Researcher: The binder covers a patch of Cystatin-1, from Crotalus adamanteus, made up of the N-terminal tail, a valine-rich turn between strands and a short helical stretch bearing a tryptophan.

The target sequence: ASMPGGLSPRDVTDPEVQEAAVFAVEEYNARSTNSNYFKALRLVQAESQVVSGAKYYLTMELVKTSCRKTNGNPKGYQEIQNCRLPPRNQQEKLTCHFEVWSRPWLNKTLLTKVTCN

The starting binder: VRFLGGLSLAERRELRAALRRAARFYLRAFRASGGRHAEEYYRLFLQDVREILREFEEARRRRRRRR

Here is the predicted structure of the unmutated complex.
């Protein structure tokens, strides 16, 4: 039985999990110093934890896109996902682990940890 | 946290939406646990209710000061 604070596996298609994944991708790009946007290829695995709100533990494959960042309006998730990719043999892929702490009723959602290889 | 009086209709709707969203989250978590640990889930819910009220009142104070 799950207790508050225990880790539970989550279906990667779950809307709440998807929402956390969207936030993670947008926030990753906002923090990254890379001149190009990275988009999600696959949400590999998800777990969640009930605390004050939820913490999500996400494993995602990302790929560097041909879209460059500008000083203007940053791209949102849907725009990032529409970015073109270079030829397959030139693609730069990452596997990243994200921790997202979500309390939507407080408008507090934070990317609290990022580890990419 | 001071309890909120004299709320506008828009403010009442905003507060209700936040409280409802938190309540739904903890109810789903409680149901997923097989109906166990009710006191723990309720305590977390009440903790977030208290925080929602605090944040809502602070936002109202900021809006009032800007007028």
């Amino acid at each position: 039985a799950s207790m508050p604070g225990g880790l539970s596996p989550r279906d990667v298609t779950d809307p709440e999990v998807q929402e956390a994944a969207v936030f993670a991708v947008e926030e990753y790009n906002a923090r990254s110093t890379n001149s190009n946007y990275f988009k999600a290829l696959r949400l590999v695995q998800a777990e969640s934890q009930v605390v004050s709100g939820a913490k999500y533990y996400l494993t995602m494959e990302l790929v560097k896109t041909s879209c460059r960042k500008t000083n203007g309006n940053p791209k949102g998730y849907q725009e990032i996902q529409n970015c073109r990719l270079p030829p397959r043999n030139q693609q730069e892929k990452l596997t990243c682990h994200f921790e997202v702490w979500s309390r939507p009723w407080l408008n507090k959602t934070l990317l609290t940890k990022v580890t990419c290889n | 946290v001071r309890f909120l009086g004299g709320l506008s209709l828009a403010e009442r709707r905003e507060l209700r939406a936040a409280l409802r969203r938190a309540a739904r989250f903890y109810l789903r978590a409680f149901r997923a646990s097989g109906g166990r640990h009710a006191e723990e889930y309720y305590r977390l819910f009440l903790q977030d209710v208290r925080e929602i009220l605090r944040e809502f009142e602070e936002a109202r104070r900021r809006r009032r000061r800007r007028r």

How do they meet?

Modeller: All structures and binding outcomes here are computed, not measured. The binder's second and third helices surround target Trp105 and cover the turn from Val50 to Ala54, while the loop joining them meets the tail at Met3 and Pro4.

Researcher: Does binding get worse or better with G6S?

Modeller: Most likely neither, by the prediction. Binder position 6, in the first helix, makes no lasting target contact as glycine or serine. The starting binder remains the working design.

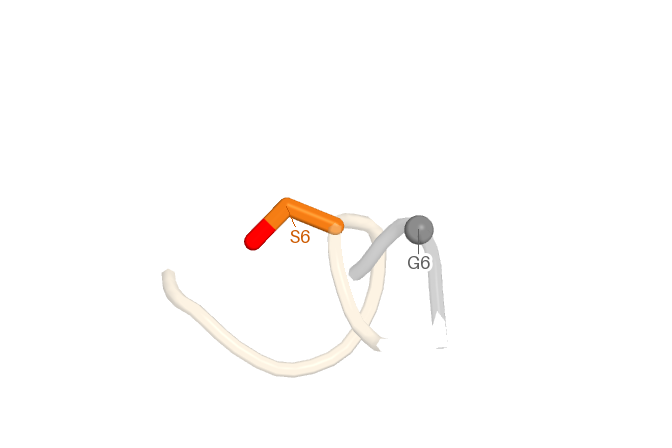
G6S, with no target residue near enough to draw; close-ups show old side chains in gray, new ones in orange and target residues in blue. In every panel, a dashed line is a polar contact in that particular model; the text counts only contacts that most of the models share.

Researcher: Does Q47S weaken binding?

Modeller: No, predicted binding looks unaffected. Binder Gln47, in the third helix, only grazes target Ser52, and the shorter serine gives up that apparently dispensable contact. The swap is not kept.

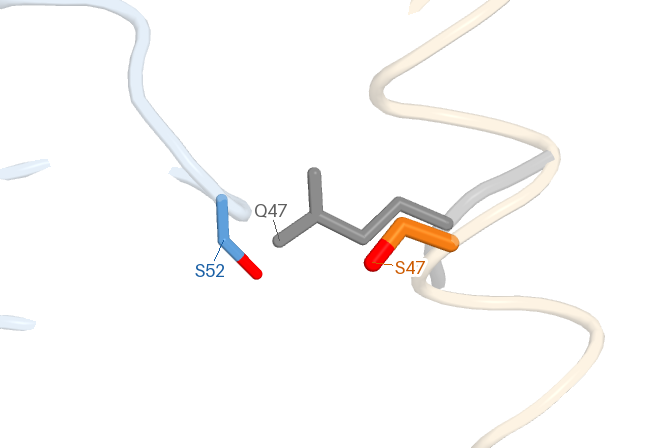
Q47S beside target Ser52.

Researcher: Is binding better after D48A, or not?

Modeller: Not better; it is predicted to be unchanged. Binder Asp48, in the third helix, hydrogen-bonds to target Ser52 and Trp105. Alanine loses those bonds but still rests against the tryptophan. Binder Arg21 gains hydrogen bonds to the backbone of target Pro104 and Trp105, which may compensate. The working design keeps Asp48.

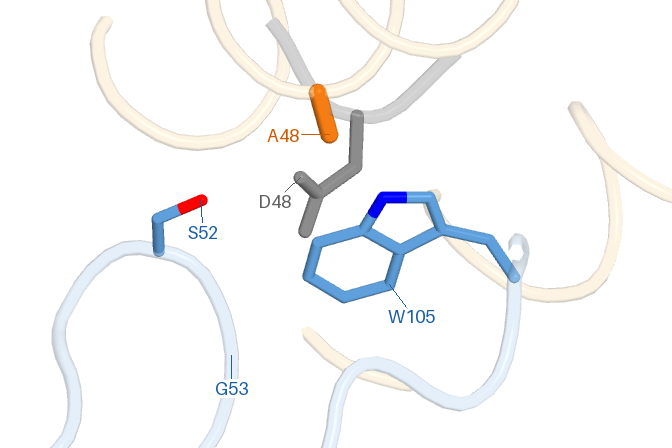
D48A with target Ser52, Gly53 and Trp105.

Researcher: Can R36L+H37Y+D48A out-bind the working design?

Modeller: No, it ties in the prediction and is set aside. In the binder's loop, Leu36 loses arginine's faint contact with target Ala1, while Tyr37 covers target Ser2 as well as Met3 and Pro4. Binder Ala48 again sheds aspartate's hydrogen bonds, and Glu51 now reaches target Ser52 and Arg103. Gains and losses may cancel.

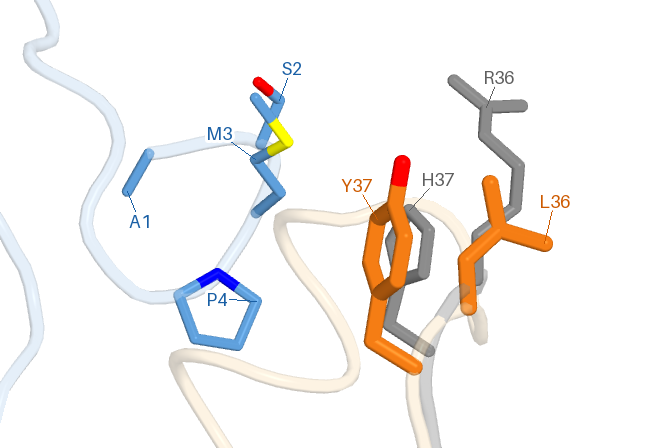
H37Y and R36L with target Ala1, Ser2, Met3 and Pro4.

Researcher: Tell me whether F25L+H37F+E51F gains or loses affinity.

Modeller: It loses a great deal of predicted affinity. In the working design, second-helix Phe25 lies against target Val50, Gly53, Ala54 and Trp105, binder His37 meets the tail, and third-helix Glu51 pairs with target Lys108. This candidate cannot be placed reliably, so its contacts are unknown. Losing a broad aromatic face or a salt bridge could hurt, but no swap can be singled out.

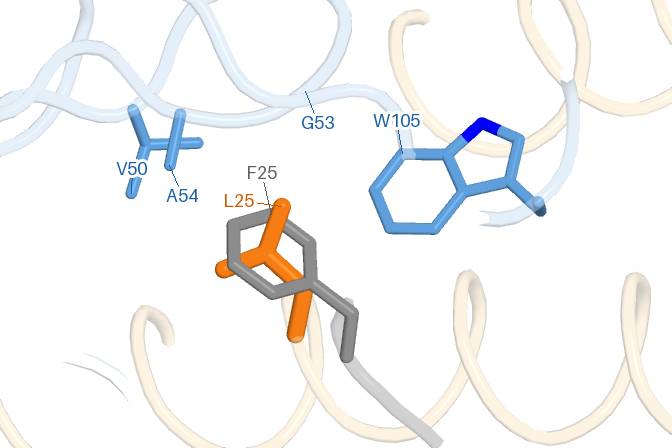
F25L with target Val50, Gly53, Ala54 and Trp105.

Researcher: Is binding worse or better with Y26L+D48T?

Modeller: Worse, the prediction says. Binder Tyr26, in the second helix, sets its ring against target Val50 and Trp105 and hydrogen-bonds to the backbone of Val51 and Gly53. Leucine has no hydroxyl and merely brushes the valines. Binder Thr48 keeps the bond to target Ser52 but not to Trp105. Since alanine is tolerated at 48, the missing tyrosine is the likelier cause, though threonine could contribute.

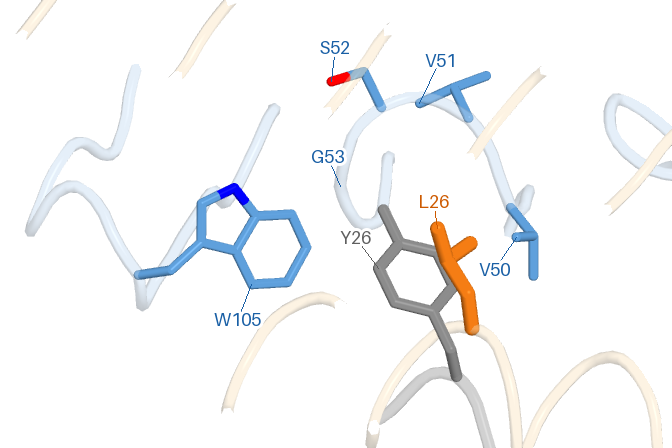
Y26L with target Val50 through Gly53 and Trp105.

Researcher: Does L44V+E55W weaken binding?

Modeller: Yes, predicted binding falls sharply. In the working design's third helix, Leu44 touches target Val51 and Glu55 forms a salt bridge with target Lys108. Valine shortens the reach and favors helices less, while tryptophan replaces charge with bulk. Either might matter, but there is no dependable bound arrangement to show which.

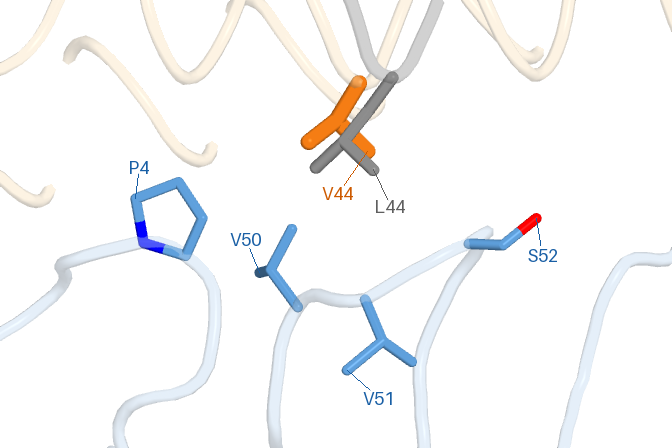
L44V with target Pro4, Val50, Val51 and Ser52.

Researcher: Is binding better after E40V+L44F, or not?

Modeller: Not better; it is probably worse, as modelled. Binder Val40, in the third helix, meets target Pro4 as glutamate does, and binder Phe44 keeps target Val51 and adds Ser52. Binder Arg21 slips off target Trp105, but that also happens harmlessly with G6S, so the contacts offer no clear explanation.

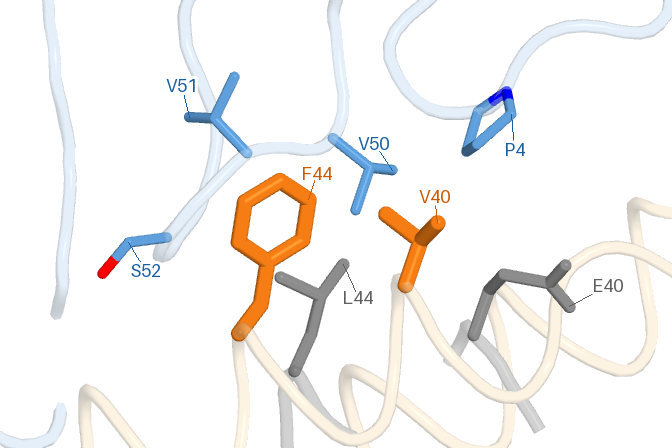
L44F and E40V with target Pro4 and Val50 through Ser52.

Researcher: Can A18R+S33A+H37Y out-bind the working design?

Modeller: Yes, it is predicted to, and it becomes the working design. Binder Arg18, in the second helix, keeps alanine's contact with target Trp105 and is long enough to hydrogen-bond to its backbone. Binder Ala33, like serine, only skims the tail, and Tyr37 covers target Met3 and Pro4 as histidine does. Elsewhere, binder Tyr41 gains a bond to the backbone of target Ser2, while Glu55 loses its salt bridge. The new backbone bonds plausibly help, but the credit goes to the swaps together.

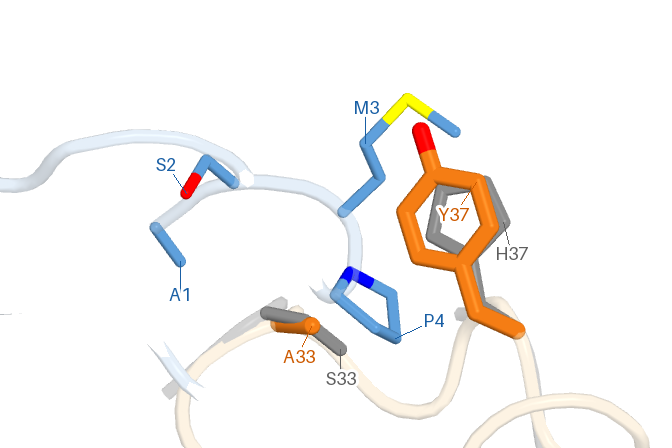
H37Y and S33A with target Ala1 through Pro4.

Researcher: Tell me whether R21I gains or loses affinity.

Modeller: Neither; computed affinity is unchanged. Binder Arg21, in the second helix, lies along target Pro104 and Trp105, whereas isoleucine touches just the tryptophan. A nonpolar contact seems sufficient here, but the swap is not adopted.

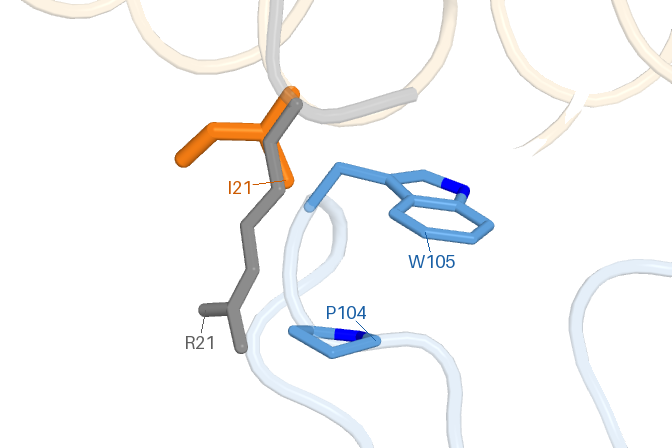
R21I with target Pro104 and Trp105.

Researcher: Does binding get worse or better with R18V+A22I+I52F?

Modeller: Worse, according to the prediction. All these binder positions border target Trp105. Val18 loses arginine's backbone bond, Ile22 keeps alanine's contact with added bulk, and Phe52 only grazes target Trp105 and Leu106, where isoleucine sits snugly. Binder Tyr26 also loses the tryptophan. The larger side chains may distort its pocket, though that cannot be separated from the lost bond.

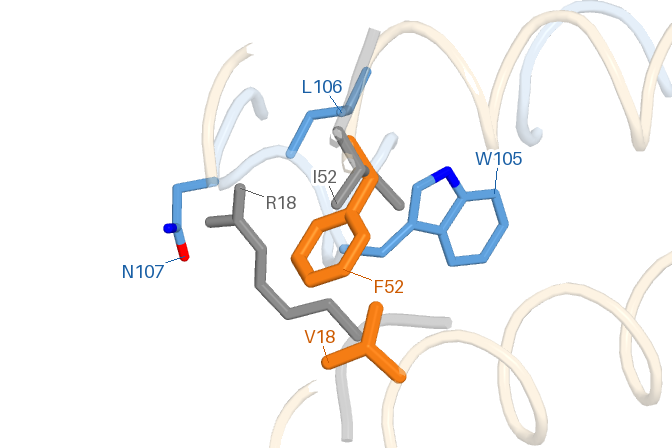
R18V and I52F with target Trp105, Leu106 and Asn107.

Researcher: Does R21I+E40G+E55L weaken binding?

Modeller: No, modelled binding holds about level. Binder Ile21 and Gly40 retain only faint contact with target Trp105 and Pro4, respectively, while Leu55 settles against target Leu106 more fully than glutamate does. That hydrophobic contact may offset the losses, which include binder Glu51's salt bridge to target Lys108. The working design stands.

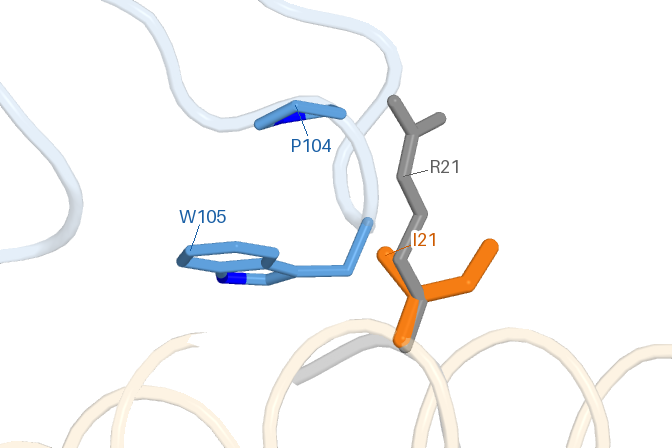
R21I in this candidate, with target Pro104 and Trp105.

Researcher: Is binding better after Y41M+D48L+E51L, or not?

Modeller: Not at all; it is predicted to be far worse. In the working design's third helix, Tyr41 bonds to the backbone of target Ser2 and touches Pro4 and Val50, Asp48 bonds to target Ser52 and Trp105, and Glu51 pairs with target Lys108. The nonpolar replacements cannot make those bonds. Removing them together may be too much, but with no trustworthy placement of the candidate, that remains an inference.

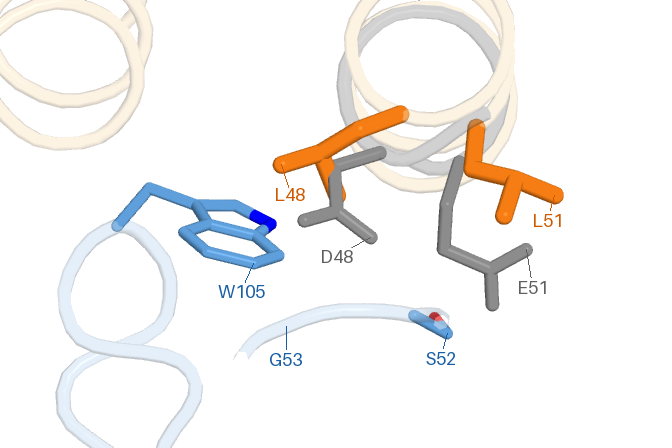
D48L and E51L with target Ser52, Gly53 and Trp105, the old binder overlaid on the new pose.

Researcher: Can D48A out-bind the current working design?

Modeller: Yes, by a slight predicted margin, and it is carried forward. Binder Ala48 stays against target Trp105, while binder Glu51 takes over aspartate's hydrogen bonds to Ser52 and Trp105 and switches its salt bridge from target Lys108 to Arg103. The small side chain may make room for this. Glu51 gains no bond to Trp105 in the earlier alanine candidates, which might be why they only tie.

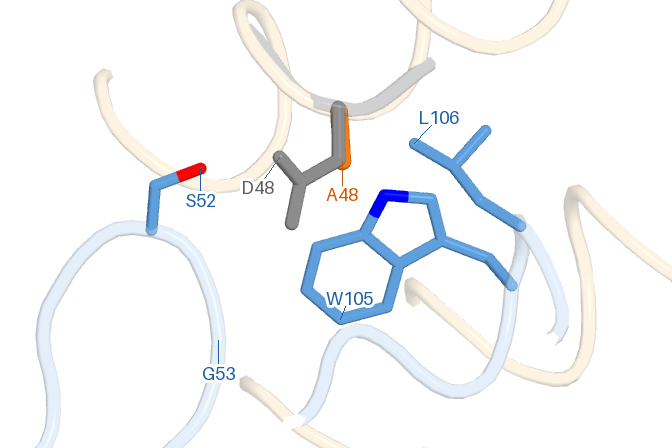
D48A with target Ser52, Gly53, Trp105 and Leu106.

Researcher: Tell me whether G5R+R21I gains or loses affinity.

Modeller: It gains a little predicted affinity, and both swaps join the working design. Binder Ile21 rests against target Pro104 and Trp105, where arginine now reaches only the proline. Position 5, in the binder's first helix, makes no lasting contact either way. Isoleucine suits those rings, but R21I alone ties in an earlier design, so it cannot take sole credit.

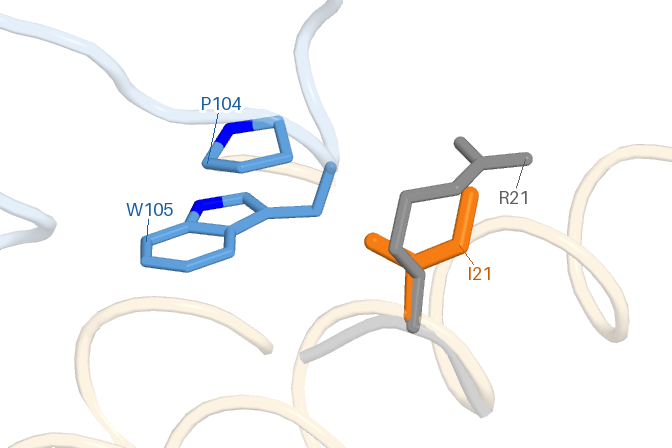
R21I beside target Pro104 and Trp105.

Researcher: Is binding worse or better with L15Y?

Modeller: Most likely neither, as computed. Binder position 15, in the second helix, has no sustained contact with the target as leucine or tyrosine, and leucine stays.

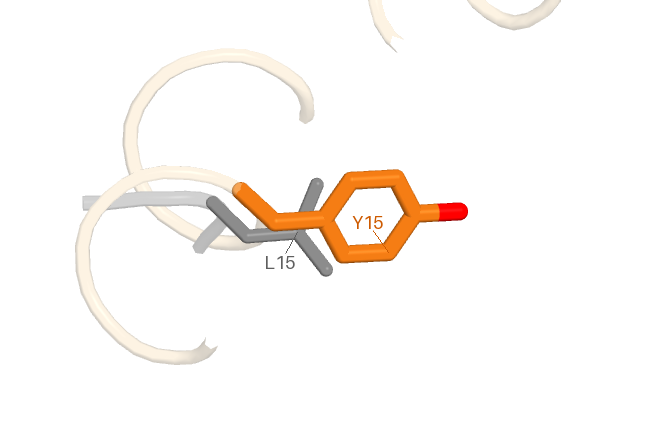
L15Y, with no target residue near enough to draw.

Researcher: Which design is best overall?

Modeller: The one carrying G5R+A18R+R21I+S33A+H37Y+D48A. It is predicted to bind far better than the start, with a confidently modelled interface.

Its sequence: VRFLRGLSLAERRELRARLRIAARFYLRAFRAAGGRYAEEYYRLFLQAVREILREFEEARRRRRRRR

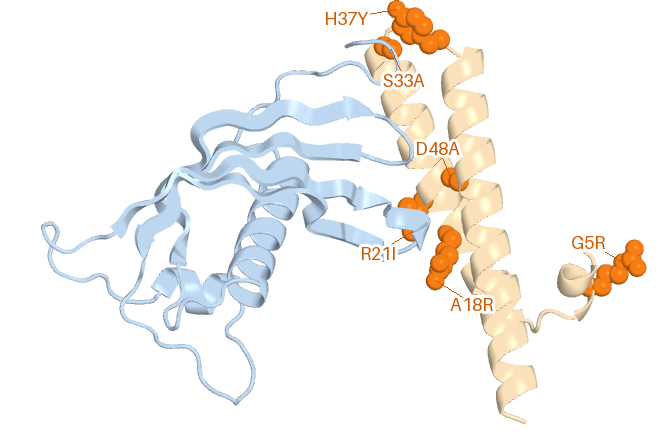
The final complex, with the target pale blue, the binder pale orange and side chains that differ from the start as orange spheres.

Researcher: What does this target want from a binder?

Modeller: The predictions favor a close-fitting pocket around target Trp105: small alanines at binder positions 22 and 48, isoleucines at 21 and 52, and Arg18 reaching the tryptophan's backbone. Over the target's valine-rich turn, they favor binder Phe25 and Leu44 for nonpolar cover, and Tyr26 for both its ring and its backbone-bonding hydroxyl. Binder Tyr37 and Tyr41 hold the tail, and Glu51 offers a carboxylate to target Ser52, Arg103 and Trp105. Single swaps at binder positions 6, 15 and 47 make little difference.

They disfavor trading the aromatics at binder positions 25, 26 and 41 for aliphatic side chains, crowding the tryptophan pocket, resizing Leu44 or making Glu51 nonpolar. Those warnings all come from combined swaps, so each position's share is uncertain.